Engineering an Antibody Fv Against Human Cadherin-15

The target was a cadherin domain of human Cadherin-15, a cell adhesion protein. The binding site spread across several β-strands and the neighbouring loops and short helices.

Target sequence: VLAPPPPGSLCSEPHQGPGLLLGATDEDLPPHGAPFHFQLSPRLPELGRNWSLSQVNVSHARLRPRHQVPEGLHRLSLLLRDSGQPPQQREQPLNVTVCRCGKDGVCLP

Starting Fv: VH: QVQLVQSGAEVKKPGASVKVSCKASGYTAIDSIIHWVRQAPGQGLEWMGYIDLYDGKTKYNEKFKGKATMTSDTSASTAYMELSSLRSDDTAVYYCARQEQYYNPLDYWGQGTTVTVSS VL: DIVMTQSPSTLSASVGDRVTITCKASQSIEIDLAWYQQKPGKAPKLLISDASFLESGVPSRFSGSGSGTEFTLTISSLQPDDFATYFCQQYYDYPWTFGQGTKLEIK

All structures and outcomes here came from a structure prediction model rather than measurement, and real binding may differ. Numbering is sequential along each chain. Binder residues are marked VH or VL, and unmarked residues belong to the target.

In the starting design, CDR-H3 hydrogen bonded to the target backbone at Phe38, Leu40 and Gln55. CDR-H1 lay along Gln55 to Val58, CDR-H2 reached Arg81, and VL faced His15, Arg49 and Arg66. Each round was built on, and compared with, the best design so far.

1. VL Asp32→Arg made predicted affinity far lower. This CDR-L1 aspartate had formed salt bridges with Arg49 and Arg66. The variant could not be placed reliably on the target, but repulsion between arginines was a likely cause.

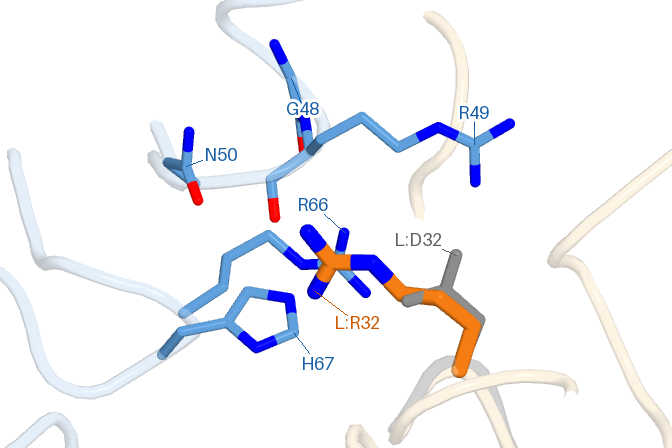
VL Asp32→Arg, overlaid on the earlier pose, with the old side chain gray, the new one orange and target residues, including Arg49 and Arg66, blue. Dashes in these pictures mark polar contacts in a single prediction; some don't hold up in repeat predictions, and the text doesn't count them.

2. With VH Gln101→Asn, the Fv was predicted to bind much more weakly. The CDR-H3 glutamine had hydrogen bonded to the backbone of Phe38 and Leu40 and rested against Leu53. Asparagine is one methylene shorter, so its amide may have fallen short, although no dependable pose emerged to show this.

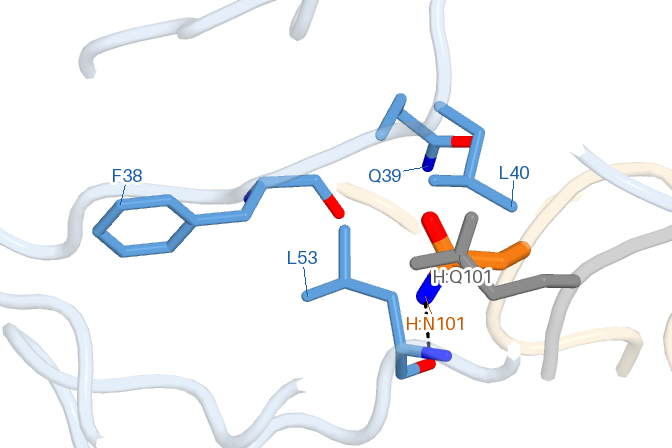
VH Gln101→Asn beside target Phe38, Gln39, Leu40 and Leu53.

3. Together, VH Glu100→Asn and VL Glu30→Tyr were predicted to be very damaging. VH Glu100, in CDR-H3, had touched Ser54 and bonded to the Gln55 backbone, whereas VL Glu30, in CDR-L1, had no consistent partner. The new binding mode was uncertain, and neither edit could be blamed alone.

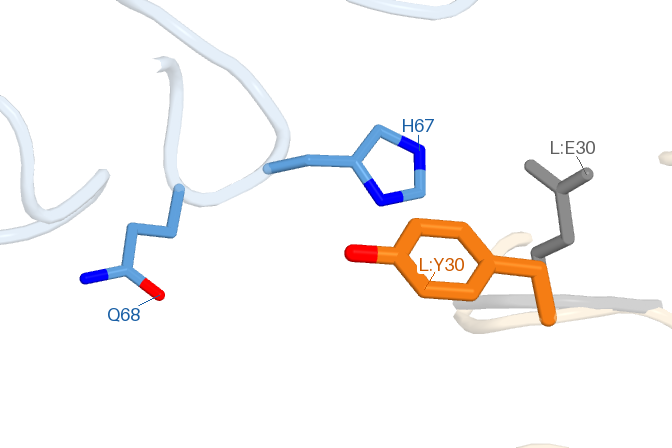
VL Glu30→Tyr, overlaid on the earlier pose, near target His67 and Gln68.

4. Combining VH Ile30→Lys with VL Phe53→Leu decreased predicted affinity sharply. The CDR-H1 isoleucine had only grazed His37, while the CDR-L2 phenylalanine had lain against His15. Losing that aromatic contact may have mattered, but the paired edits and an unreliable pose left the cause open.

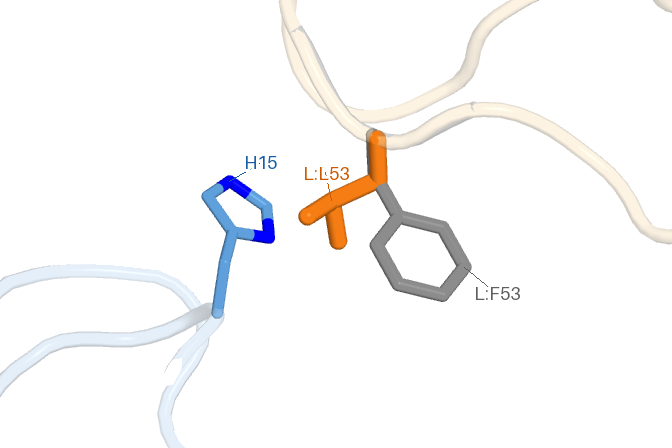
VL Phe53→Leu, overlaid on the earlier pose, beside target His15.

5. VH Tyr103→Gly was predicted to be severely harmful. The CDR-H3 ring had covered Gly48 and Arg49 in a short helix. Glycine removes that surface and makes a loop more flexible, either of which could explain why the model found no convincing complex.

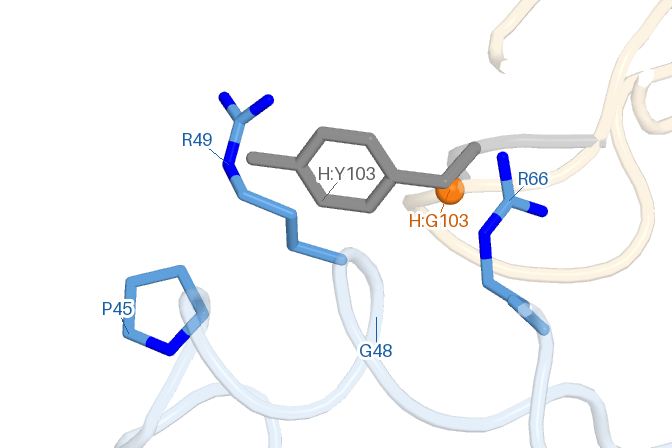
VH Tyr103→Gly with target Pro45, Gly48, Arg49 and Arg66.

6. When VH Glu100→Asn was paired with VL Ile31→Asp, predicted affinity was far lower. The glutamate had contacted Ser54 and Gln55, and the CDR-L1 isoleucine had leaned on Arg66. No trustworthy pose remained. Sharing an edit with round 3 cast suspicion on the asparagine, but it was never tested alone.

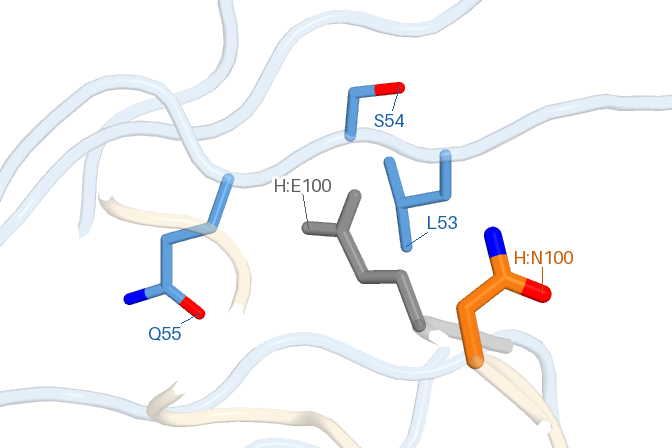
VH Glu100→Asn beside target Leu53, Ser54 and Gln55.

7. With VH Asp31→Phe, the Fv was predicted to bind more tightly. The CDR-H1 aspartate had scarcely reached His37, whereas phenylalanine settled against Pro35, Phe36, His37, Arg81 and Asp82, probably burying surface that the small acid had left open. Nearby, VH Asp52 gained a salt bridge to Arg81, and VH Tyr54 traded its hydrogen bond to Gln89 for bonds to the Asp82 and Gln88 backbone. This became the best design so far.

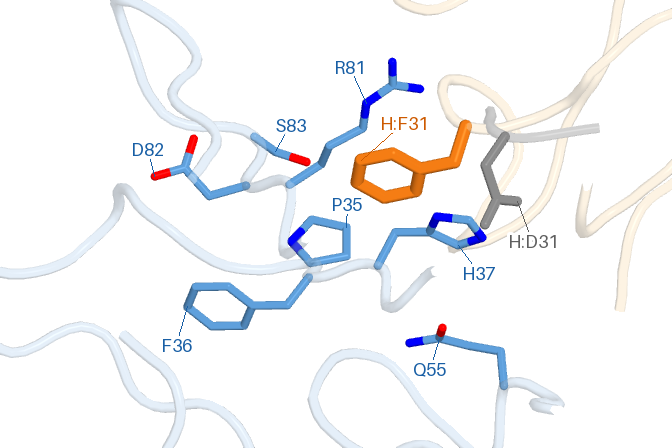
VH Asp31→Phe among target Pro35, Phe36, His37, Arg81 and Asp82.

8. VH Ile33→Pro with VH Tyr54→Leu brought a large decrease in predicted affinity. The CDR-H2 tyrosine had contacted Arg81 and Pro87, and leucine has no hydroxyl to bond with the Asp82 and Gln88 backbone. The CDR-H1 isoleucine had made no stable contact, but proline could have distorted its loop. The modelled complex was too uncertain to distinguish these explanations.

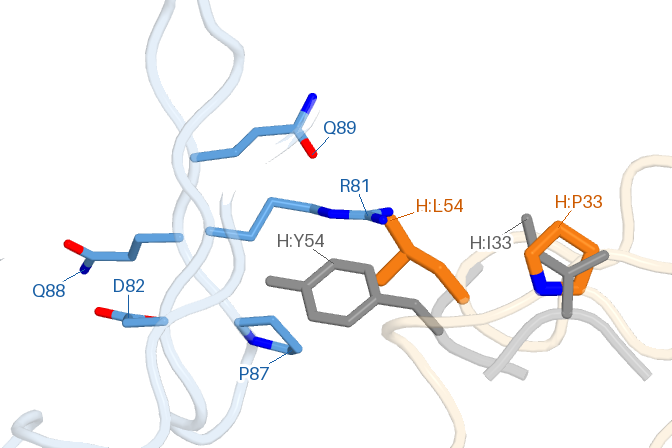
VH Tyr54→Leu and VH Ile33→Pro with target Arg81, Asp82, Pro87 and Gln88.

9. The pair VH Gln101→Val and VL Tyr92→Glu was predicted to be tolerated, without improvement. Valine kept contact with Gln39 but lost the hydrogen bond to the Phe38 backbone. In CDR-L3, glutamate preserved the tyrosine's contact with Arg49 and added a salt bridge. That bridge, or new VH hydrogen bonds to Gln39, Pro42 and Gln89, may have offset the loss. Neither edit was kept.

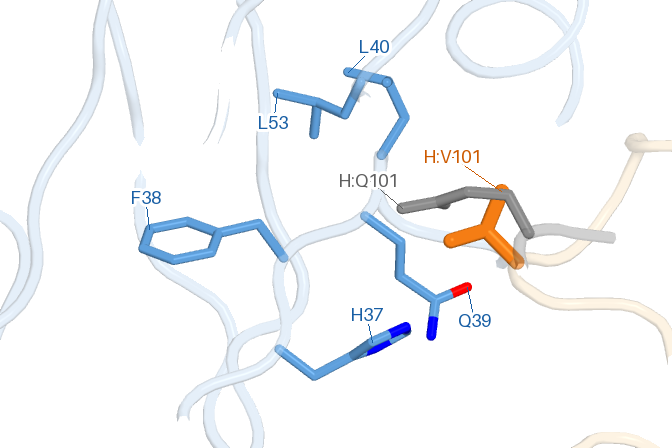
VH Gln101→Val near target Phe38, Gln39 and Leu40.

10. After VH Phe31→Val and VL Ile31→Glu, the Fv was predicted to bind far more weakly. Valine retained only His37 of the ring's partners, and the bridge from VH Asp52 to Arg81 disappeared. The glutamate bonded to His67 instead of resting on Arg66. Lost packing at either position could have contributed.

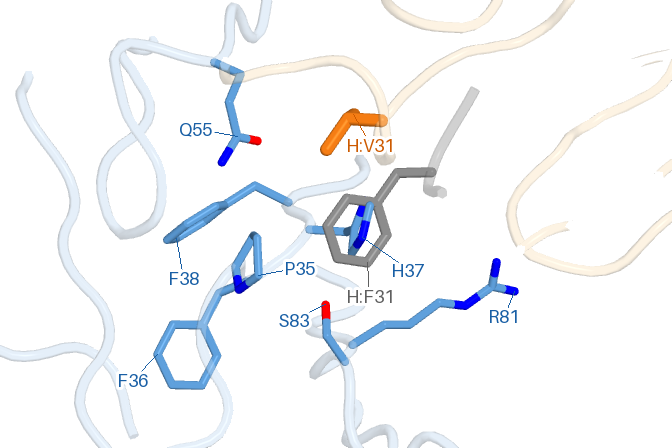
VH Phe31→Val with target Pro35, Phe36, His37 and Arg81.

11. VL Ile31→Val left predicted affinity about the same. The smaller side chain touched His67 in place of Arg66. New salt bridges, from VL Glu30 to Arg49 and VL Asp50 to Arg64, perhaps balanced reduced packing by VH Phe31. The isoleucine stayed.

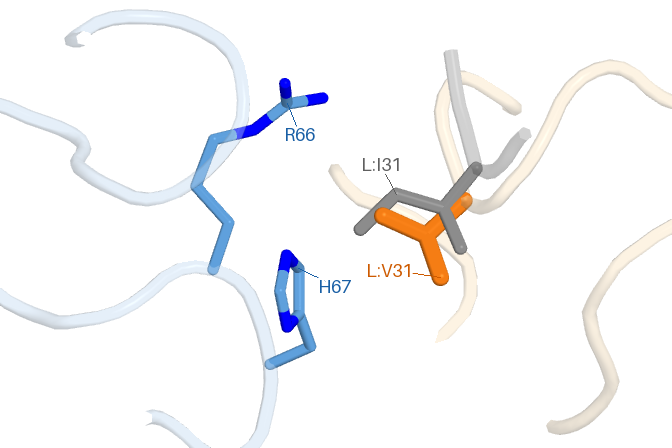
VL Ile31→Val beside target Arg66 and His67.

12. VH Glu100→Tyr was predicted to be harmless but no better. Where glutamate had bonded to the Gln55 backbone, tyrosine lay along Leu53 and Ser54 and formed hydrogen bonds with His37, Phe38 and Gln55. VH Phe31 meanwhile lost Pro35, Phe36 and Asp82, suggesting that contacts had been traded between loops. The edit was not carried forward.

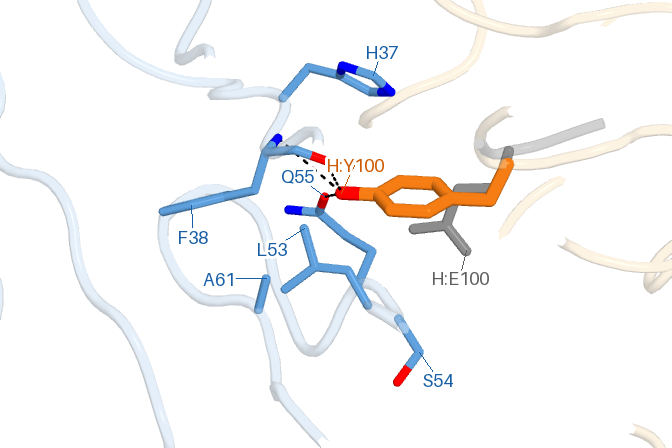
VH Glu100→Tyr among target His37, Phe38, Leu53, Ser54 and Gln55.

13. With VH Phe31→Glu, predicted affinity was lower. Glutamate still touched His37 and formed a salt bridge with Arg81, but the ring's wider packing was gone, as were the VH Asp52 bridge to Arg81 and the bonds from VH Tyr54 to the target backbone. This position appeared to favor an aromatic ring over an acid.

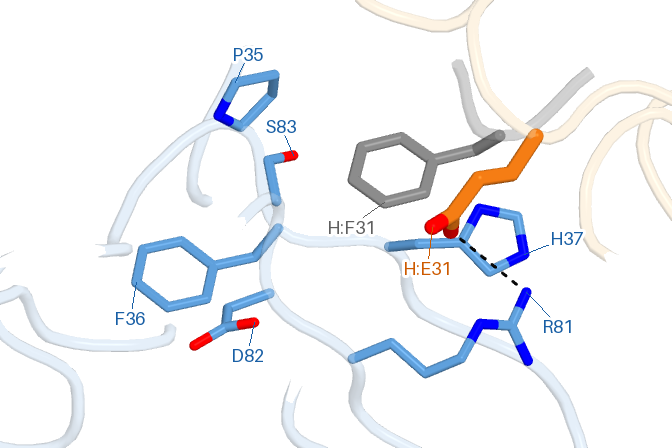
VH Phe31→Glu with target Pro35, Phe36, His37 and Arg81.

14. VL Glu30→Arg increased predicted affinity. Glutamate had only brushed Arg49, whereas arginine hydrogen bonded to His67. Its longer reach plausibly helped, although charge alone would have argued against it beside the target's arginines. The edit joined VH Phe31 in the best design so far.

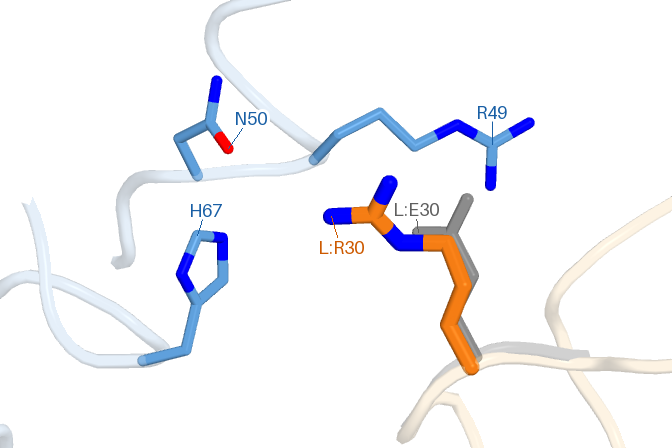
VL Glu30→Arg near target Arg49, Asn50 and His67.

15. VL Tyr92→Asn was predicted to be neutral. Tyrosine had rested on Arg49 and bonded to it through its own backbone, while asparagine made no lasting contact. VH also lost interactions with Arg81, so the contacts did not explain the tolerance. The tyrosine was retained.

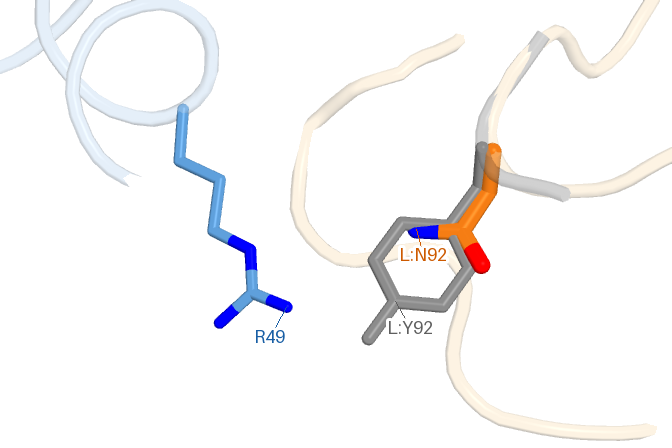
VL Tyr92→Asn beside target Arg49.

16. With VH Tyr54→Asp and VL Ser49→Arg, predicted affinity was far higher. Aspartate replaced the tyrosine's packing and hydrogen bonds with a salt bridge to Arg81. The new VL arginine, at a framework position previously without a steady partner, lightly touched Ser54 and Arg64. The Fv also shifted: VH Tyr27 met Gln55, VH Thr28 met His37 and VH Gln101 bonded to the Leu40 backbone, while VH Phe31 left Pro35 and Phe36. Charge pairing and the new fit may both have helped, but neither edit could be credited alone. Both entered the best design so far.

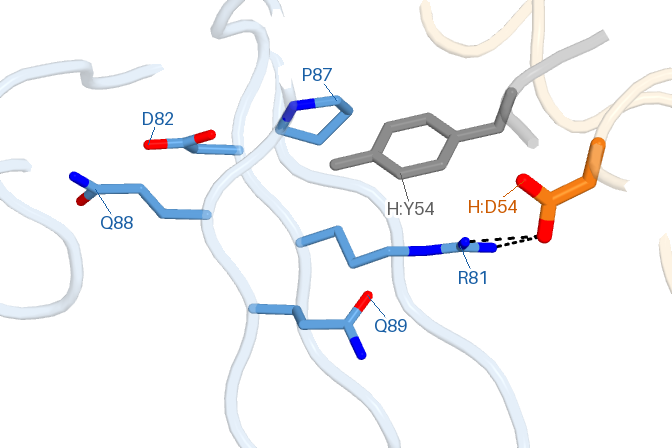
VH Tyr54→Asp with target Arg81, Asp82, Pro87 and Gln88.

17. VH Gln101→Asn, repeated in this background, was predicted to be harmful. Glutamine had bonded to the backbone of Phe38, Leu40 and Leu53, but asparagine merely touched Gln39. This supported the inference that the shorter amide could not reach those partners.

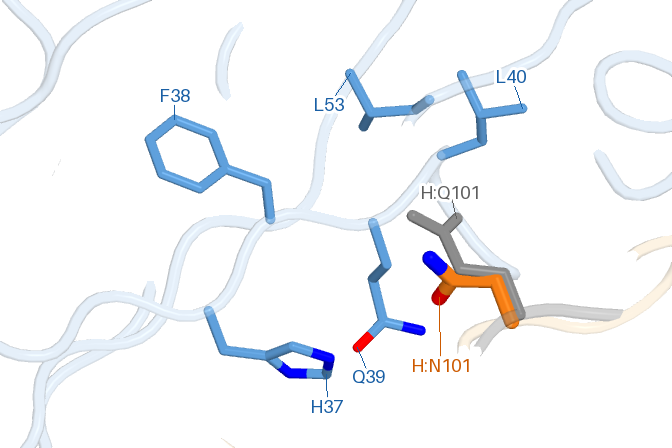
VH Gln101→Asn among target Phe38, Gln39, Leu40 and Leu53.

18. VL Asp50→Glu was predicted to be highly damaging. This CDR-L2 acid kept its salt bridges to Arg64 and Arg66 and even added a hydrogen bond to Ser52. VL Ile31 lost His67 and VL Phe53 lost Pro14, so the longer side chain may have displaced its neighbours, but the contacts did not explain so large a drop.

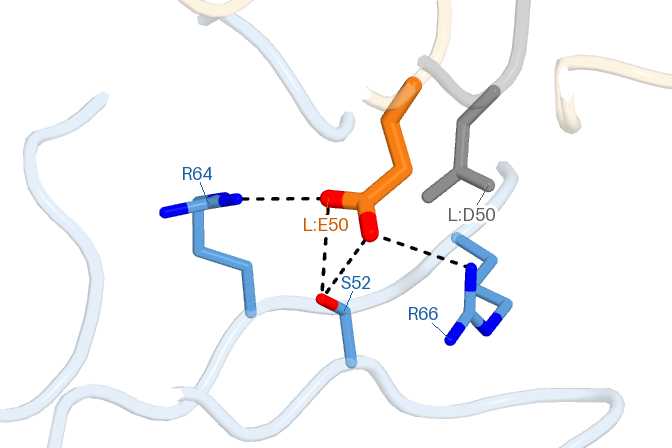
VL Asp50→Glu beside target Ser52, Arg64 and Arg66.

The best design overall came from round 16 and carried VH Asp31→Phe, VH Tyr54→Asp, VL Glu30→Arg and VL Ser49→Arg. Its interface was modelled with confidence, and it was predicted to bind far more tightly than the start.

Final Fv: VH: QVQLVQSGAEVKKPGASVKVSCKASGYTAIFSIIHWVRQAPGQGLEWMGYIDLDDGKTKYNEKFKGKATMTSDTSASTAYMELSSLRSDDTAVYYCARQEQYYNPLDYWGQGTTVTVSS VL: DIVMTQSPSTLSASVGDRVTITCKASQSIRIDLAWYQQKPGKAPKLLIRDASFLESGVPSRFSGSGSGTEFTLTISSLQPDDFATYFCQQYYDYPWTFGQGTKLEIK

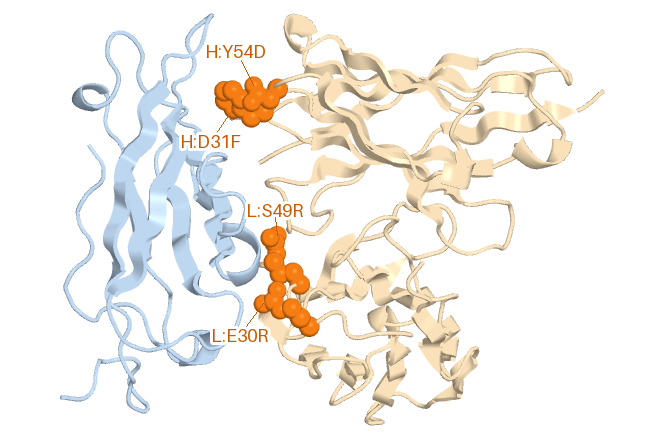
The final complex, with the target pale blue, the binder pale orange and side chains that differ from the start as orange spheres.

Against this target, the predictions favored short acids facing the arginines: VL Asp32 at Arg66 and VL Asp50 at Arg64 and Arg66. VH Asp54 at Arg81 fitted the pattern, though it was tested only alongside VL Arg49. They also favored aromatic rings at VH 31, against His37 and Arg81, and at VH 103, against Gly48 and Arg49. Long hydrogen-bonding side chains suited two other sites, with VH Gln101 reaching the strand backbone and VL Arg30 reaching His67. There was room for tyrosine at VH 100, valine at VL 31 and asparagine at VL 92.

The predictions argued against reversing the charge at VL 32, lengthening the acid at VL 50, or placing an acid at VH 31, asparagine at VH 101 or glycine at VH 103. Asparagine at VH 100, acids at VL 31 and leucine at VL 53 or VH 54 were also suspect, though only from paired edits. Reach appeared to matter as much as chemical class, since one methylene too many or too few was enough to lower predicted affinity.